Target, a DNA-binding protein from Pseudomonadaceae (possibly a single domain of it): MGELMKKSPIGRERVGITDAARLLRVSVTELKDAIRQGKPVHGVQLPKAILIGAHYQFWLDELMAMELHQR

Starting nanobody (VHH): QVQLQQSGGGLVQAGGSLRLSCAASGRTDSIQTVGWFRQAPGKEREFVGGILWAIGYTTYADSVRGRFTISRDDAKATVYLQMNSLKPEDTAVYYCATSRRLKVDESPSGYGIWGQGTQVTVSS

Here is the predicted structure of the unmutated complex.
Amino acid sequence: MGELMKKSPIGRERVGITDAARLLRVSVTELKDAIRQGKPVHGVQLPKAILIGAHYQFWLDELMAMELHQR
Amino acid sequence: QVQLQQSGGGLVQAGGSLRLSCAASGRTDSIQTVGWFRQAPGKEREFVGGILWAIGYTTYADSVRGRFTISRDDAKATVYLQMNSLKPEDTAVYYCATSRRLKVDESPSGYGIWGQGTQVTVSS
């Protein structure tokens, strides 16, 4: 594996609210509420949501860096 | 609480194709990532590719990119590794592994549950 930047992967991708909610295993409504209120999801702080118009997005690599554990 | 059952290996001539299956049972709702690894004799287990289950995002090692494809069947809780254009250097025991982490880790240590392994042999 090449190491360009350990902190900044090349070719970053964003996902919209629906894919983010599926990845985090919460409803879209729950995720939007958590974003607006600054609340964690499954006890883990969300990365900063990107607001473009009326639509929330997240960097995929930041969602993947969350340390979620399912029981 | 998750068990992985692998199938689909075998012997194939160079240039051929195989599809490996990794069927999960038990608490499959806990699976966040599935990784595929391979281990040739005398070598360490190396990353082949992986998938984020919920959204189908895949990533691959450079050595297999464009030749191997990972897919999933949610209803069967099964992940597939489609291997095309096989080369003798693809000969290895192939493993699927699962993690509850969202990260598709390229290190075997990132995975808690492992399948039993499937031999793939590619002859010249």
């Amino acid at each position: 594996m090449g190491e360009l930047m350990k902190k900044s992967p090349i070719g970053r991708e964003r996902v919209g609210i629906t894919d983010a909610a599926r990845l985090l295993r919460v409803s879209v409504t729950e995720l939007k509420d958590a974003i607006r209120q600054g609340k964690p999801v499954h006890g883990v702080q969300l990365p900063k949501a990107i607001l473009i118009g009326a639509h929330y997005q997240f960097w995929l690599d930041e969602l993947m860096a969350m340390e979620l554990h399912q029981r | 609480q998750v068990q992985l059952q692998q199938s689909g290996g075998g012997l194939v001539q160079a240039g051929g194709s195989l599809r490996l299956s990794c069927a999960a049972s038990g608490r499959t709702d806990s699976i966040q990532t599935v990784g595929w690894f391979r281990q040739a004799p005398g070598k360490e287990r190396e990353f082949v590719g992986g998938i984020l289950w919920a959204i189908g995002y895949t990533t691959y090692a450079d050595s297999v990119r464009g030749r191997f494809t990972i897919s999933r069947d949610d209803a069967k809780a099964t992940v597939y590794l489609q291997m095309n254009s096989l080369k003798p250097e693809d000969t290895a025991v192939y493993y699927c592994a699962t993690s509850r982490r969202l990260k598709v880790d390229e290190s075997p240590s990132g995975y808690g549950i492992w399948g039993q392994g499937t031999q793939v042999t590619v002859s010249s």

The site combined helical target residues, including the hydrophobic L23, L60 and M64 and the charged D19 and R22, with loop residues such as R25. The nanobody's CDR2 lay against the helical residues, CDR1 hydrogen-bonded to target R25, and CDR3 reached target L23, M64 and the C-terminal tail. Numbering is sequential along each chain and follows no antibody scheme. All structures and outcomes here were computed, and none was tested experimentally. Each mutant was compared with its parent, the best design up to that point.

## D29Q/T59H

In CDR1, the backbone of D29 hydrogen-bonded to target R25, while T59 in CDR2 had no lasting contact. The mutant ranked better and became the parent. Q29 kept the backbone bond, H59 lay against target S8 and I10, and binder D62 and R65 gained hydrogen bonds to S8. The wider interface suggested that H59 mattered more, though neither mutation was tried alone.

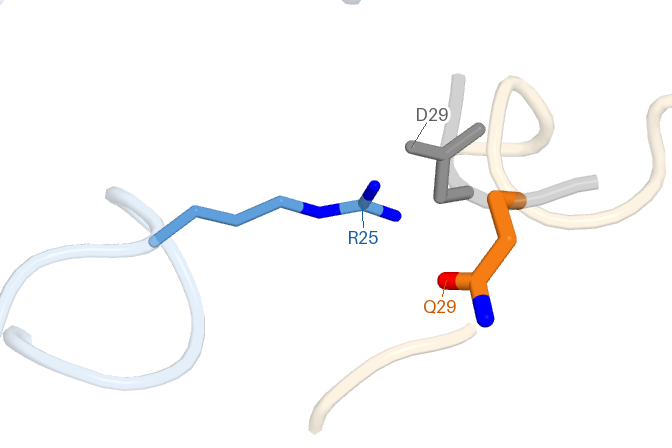
D29Q beside target R25, with the old side chain gray, the new one orange and the target blue. Only one of the repeated predictions is pictured each time, with dashes for its possible hydrogen bonds; the text goes by what most predictions agree on, which may be fewer bonds.

## I55K

I55 in CDR2 rested on target D19, R22 and L23. Lysine here was predicted to be severely damaging, and no reliable binding pose emerged. It probably brought an unwelcome charge next to target L23 and R22 while removing a compact hydrophobic side chain.

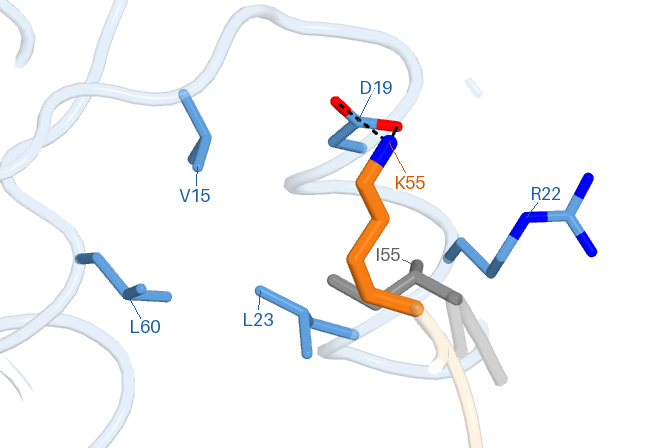
I55K with target V15, D19, R22, L23 and L60.

## Y57L

Binder Y57 hydrogen-bonded to the backbone of target G11 and leaned on E13 and L60. The leucine mutant ranked far worse and could not be placed on the target with confidence. Leucine lacks both the hydroxyl and the flat ring, so hydrophobicity alone was apparently insufficient.

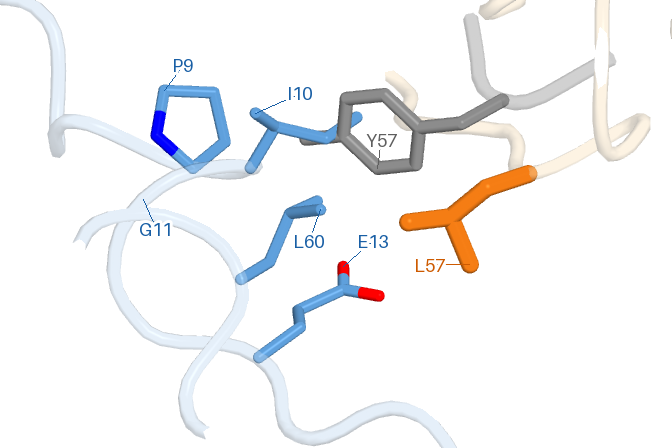
Y57L among target I10, G11, E13 and L60.

## S30T/L102W

Binder S30 only grazed target Q70, whereas L102 in CDR3 touched target L23 and shared a backbone hydrogen bond with L68. This pair was computed to be strongly unfavorable, leaving no dependable pose. An oversized tryptophan seemed a likelier cause than the conservative change at the edge, but the two were not separated.

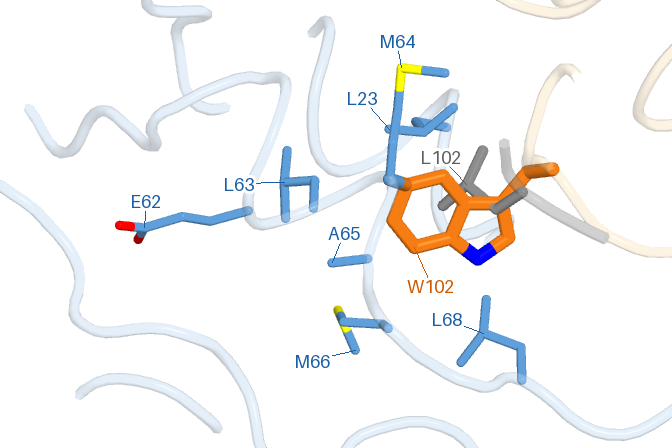
L102W with target L23, L63, M64, M66 and L68.

## Q32R

Q32 in CDR1 sat against target Q70. Arginine was predicted to boost binding and was carried forward. R32 lay along target R25 despite their like charges, and binder Y57 and L102 gained packing against target M64 and L68, respectively. Hydrogen bonds from binder D62, R100 and L102 were lost. Arginines can stack their flat guanidinium groups, and the new packing may have outweighed both the repulsion and these losses.

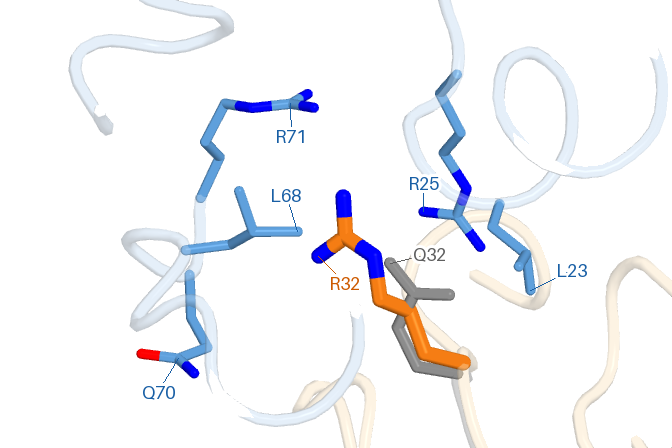
Q32R near target L23, R25, L68 and Q70.

## I55W/R100V

Binder I55 contacted target D19 and L23, and binder R100 lay against target Q70, hydrogen-bonding to its backbone. The double mutant was predicted to bind far more weakly. Without a trustworthy pose, the cause stayed uncertain: tryptophan may have crowded the target helix, and valine could not have made arginine's side-chain bond.

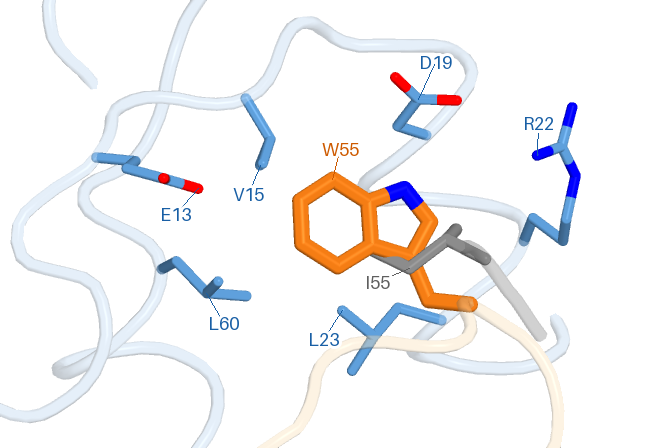
I55W with target D19, R22, L23 and L60.

## A54M/K103F

A54 in CDR2 nestled against target R22 and L23, while K103 in CDR3 brushed target M64. Together the mutations ranked far worse, and the complex had no well-defined arrangement. Methionine might have been a poor fit beside the target's arginines, although the phenylalanine could equally have been responsible.

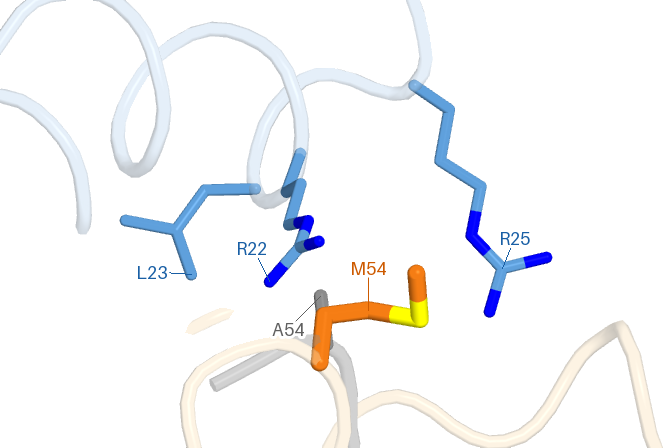
A54M beside target R22, L23 and R25.

## I31Y/R101P

Binder I31 held target R25 through a backbone hydrogen bond, and binder R101 had no consistent partner. The combination was computed to be unfavorable. Y31 kept the bond and P101 also lacked a partner, so the contacts did not explain the result. Proline may have restricted the shape of CDR3.

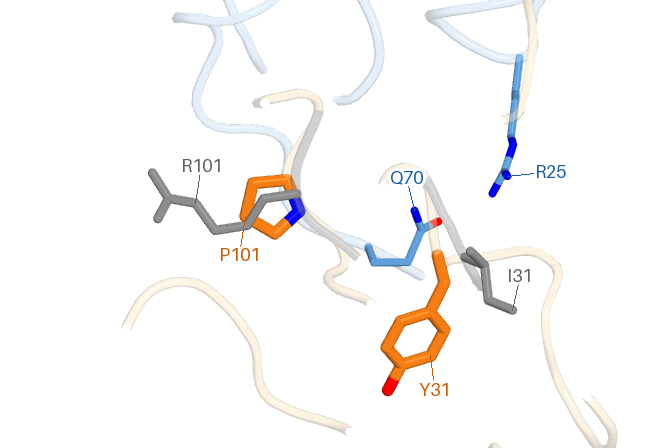
I31Y and R101P with target R25 and Q70.

## L52Q/V104I

L52 in CDR2 touched target L23, L60 and M64, while V104 in CDR3 only just reached target I10 and M64. These mutations were predicted to be advantageous, and both were kept. Q52 retained target L23 and M64, and I104 settled onto I10. Target M64 also gained packing from binder L102 and a backbone hydrogen bond with binder K103. Isoleucine's extra carbon may have seated CDR3 better, though its share of the gain was not isolated.

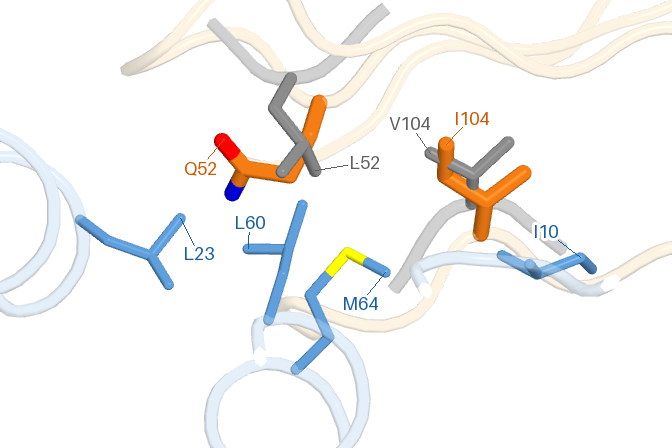
L52Q and V104I with target I10, L23, L60 and M64.

## A54D/R100K

Binder A54 still lay against target R22 and L23, and binder R100 now made only glancing contact with target Q70. Predicted to bind more tightly, this mutant became the parent. D54 formed a salt bridge with target R25, K100 had no stable contact, and binder I104 added packing against target M64. Charge pairing was the likeliest benefit, and it may also have eased the repulsion between binder R32 and target R25.

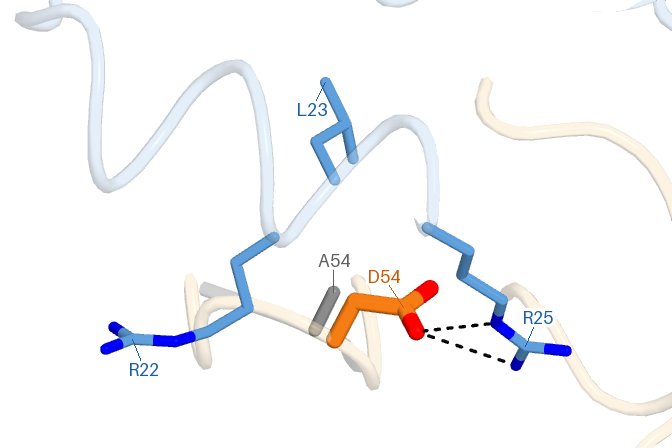
A54D next to target R22, L23 and R25.

## D54I/K103S

In the parent, D54 paired with target R25 and K103 bonded backbone to backbone with target M64. Replacing both was predicted to diminish binding sharply. I54 lay on target R22 and L23, with a backbone hydrogen bond to R22, and S103 scarcely reached M64. Binder Q29, I31 and R32 lost their hydrogen bonds to the target, and binder R72 came near the like-charged target R22. Losing the salt bridge or the CDR3 bond may have shifted the whole nanobody.

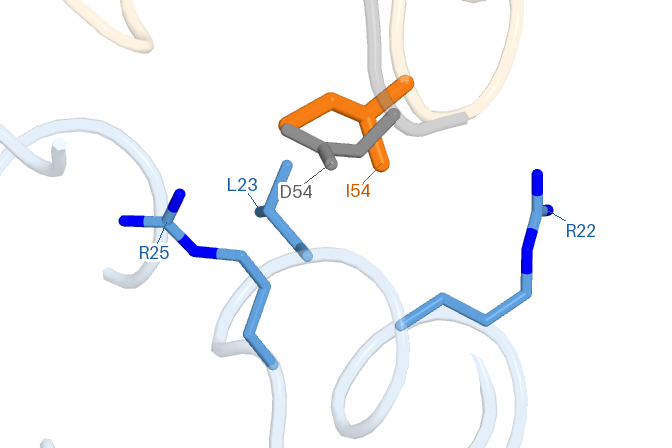
D54I with target R22, L23 and R25.

## I31Y/L102M

The backbone of binder I31 bonded to target R25, and binder L102 sat among target L23, M64 and L68. This mutant ranked worse. M102 additionally reached target L24 and M66, and binder D54 touched L23, but Y31 hardly met R25. Binder K103 and I104 lost their hydrogen bond and packing, respectively, with target M64. The broader reach of methionine apparently did not repay those losses.

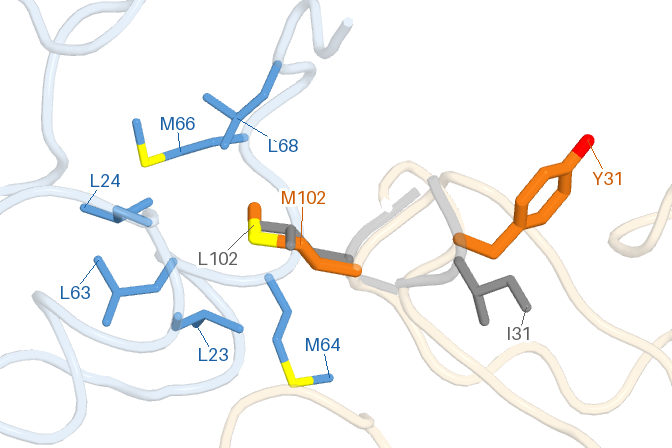
L102M and I31Y with target L23, L24, M64, M66 and L68.

## D54E/Y57L

Binder D54 supplied the salt bridge to target R25, while binder Y57 bonded to the target G11 backbone and covered G11, E13 and L60. The pair was computed to be highly unfavorable. E54 preserved the bridge and touched target R22 and L23, but L57 contacted only M64. Binder I31, I55 and E106 also lost contacts. Y57L had been very damaging alone, so it was the probable cause, leaving the merit of glutamate unresolved.

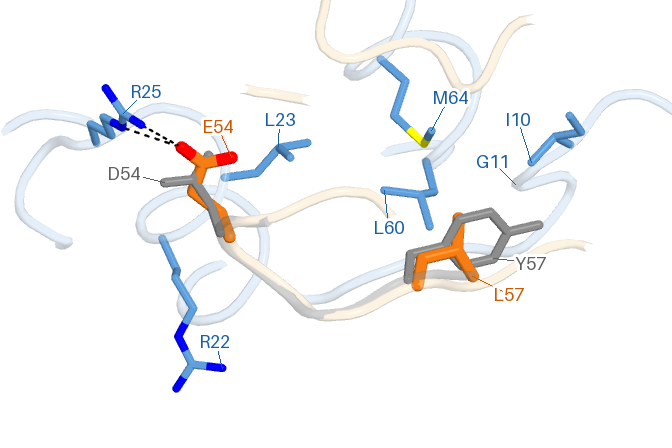
Y57L and D54E with target G11, R22, L23, R25, L60 and M64.

## K100N/R101H

Binder K100 had no regular partner, while binder R101 had by now formed a salt bridge with target E67. The mutations were predicted to be tolerated, ranking about level with the parent, which was retained. N100 remained unengaged, H101 hydrogen-bonded to target E67, and binder Y57 picked up target M64. One polar contact plausibly stood in for another.

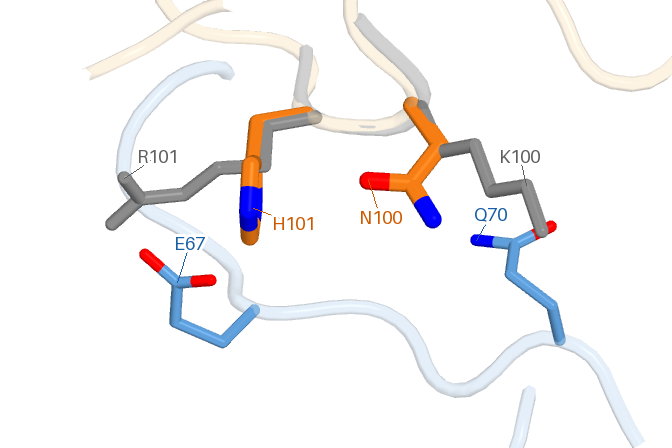
R101H and K100N near target E67 and Q70.

## I55D

Binder I55 was lodged among target D19, R22, L23 and L60. Aspartate ranked far worse and yielded no credible pose. As with lysine, a charge had replaced a hydrophobic side chain, suggesting that the position needed nonpolar packing. Repulsion from target D19 may have added to the cost.

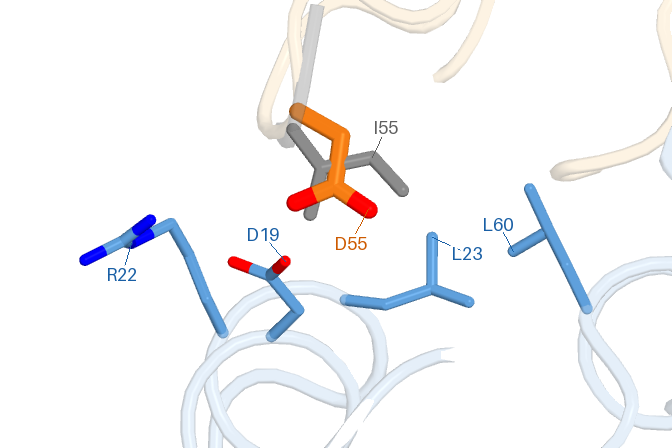
I55D laid onto the parent's pose, with target D19, R22, L23 and L60.

## R32K/L102I

Binder R32 lay along target R25 and hydrogen-bonded to the L23 backbone, and binder L102 touched target L23, M64 and L68. These conservative mutations were predicted to diminish binding. K32 stayed against R25 without the hydrogen bond, while I102 kept leucine's partners. Binder R101 lost its salt bridge to target E67, and binder K103 its backbone bond to target M64. Either the missing guanidinium group or a nudge to CDR3 from the β-branched isoleucine could have been responsible.

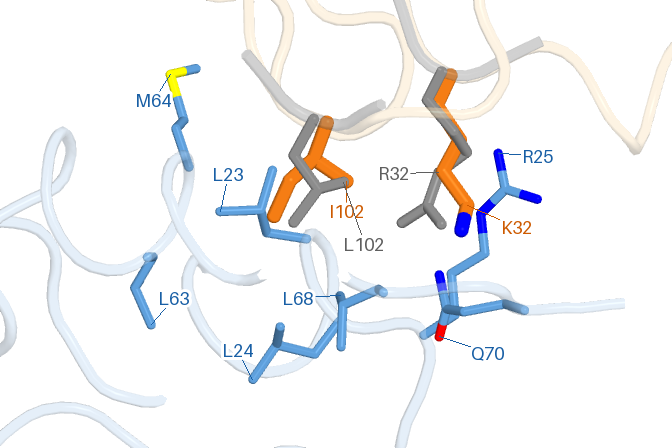
L102I and R32K with target L23, R25, M64 and L68.

## The resulting design

The best design was the parent established by A54D/R100K. It carried D29Q/Q32R/L52Q/A54D/T59H/R100K/V104I, ranked far better than the starting nanobody and had a confidently predicted interface.

Final sequence: QVQLQQSGGGLVQAGGSLRLSCAASGRTQSIRTVGWFRQAPGKEREFVGGIQWDIGYTHYADSVRGRFTISRDDAKATVYLQMNSLKPEDTAVYYCATSKRLKIDESPSGYGIWGQGTQVTVSS

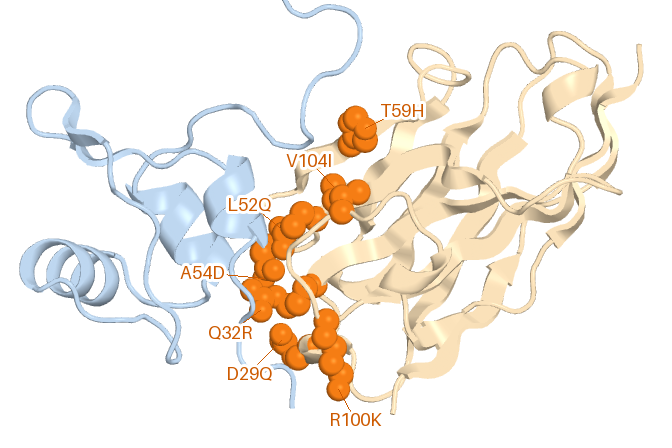
The whole final complex, with the target pale blue, the binder pale orange and the side chains that differ from the start as orange spheres.

## What the target favored

The predictions favored hydrophobic cover over target L23, L60 and M64, bordered by polar contacts. The clearest evidence came from single mutations in CDR2, which supported a compact nonpolar side chain at binder position 55 and tyrosine's ring and hydroxyl at 57. Around target R25, the preferred arrangement was arginine at binder position 32, aspartate at 54 and backbone hydrogen bonds from 29 and 31.

With less certainty, because the mutations came in pairs, the predictions favored leucine at binder position 102, an intact backbone bond from K103 to target M64, and H59 and I104 against target I10. Binder positions 100 and 101 accepted other polar residues, with 101 facing target E67.

The changes to avoid in the binder were either charge at 55 and leucine at 57. Tryptophan at 55 or 102, larger hydrophobic residues at 54 and tyrosine at 31 were also suspect, though seen only alongside other mutations. Extra packing was a poor trade when it loosened the modelled hydrogen bonds to target R25 and M64.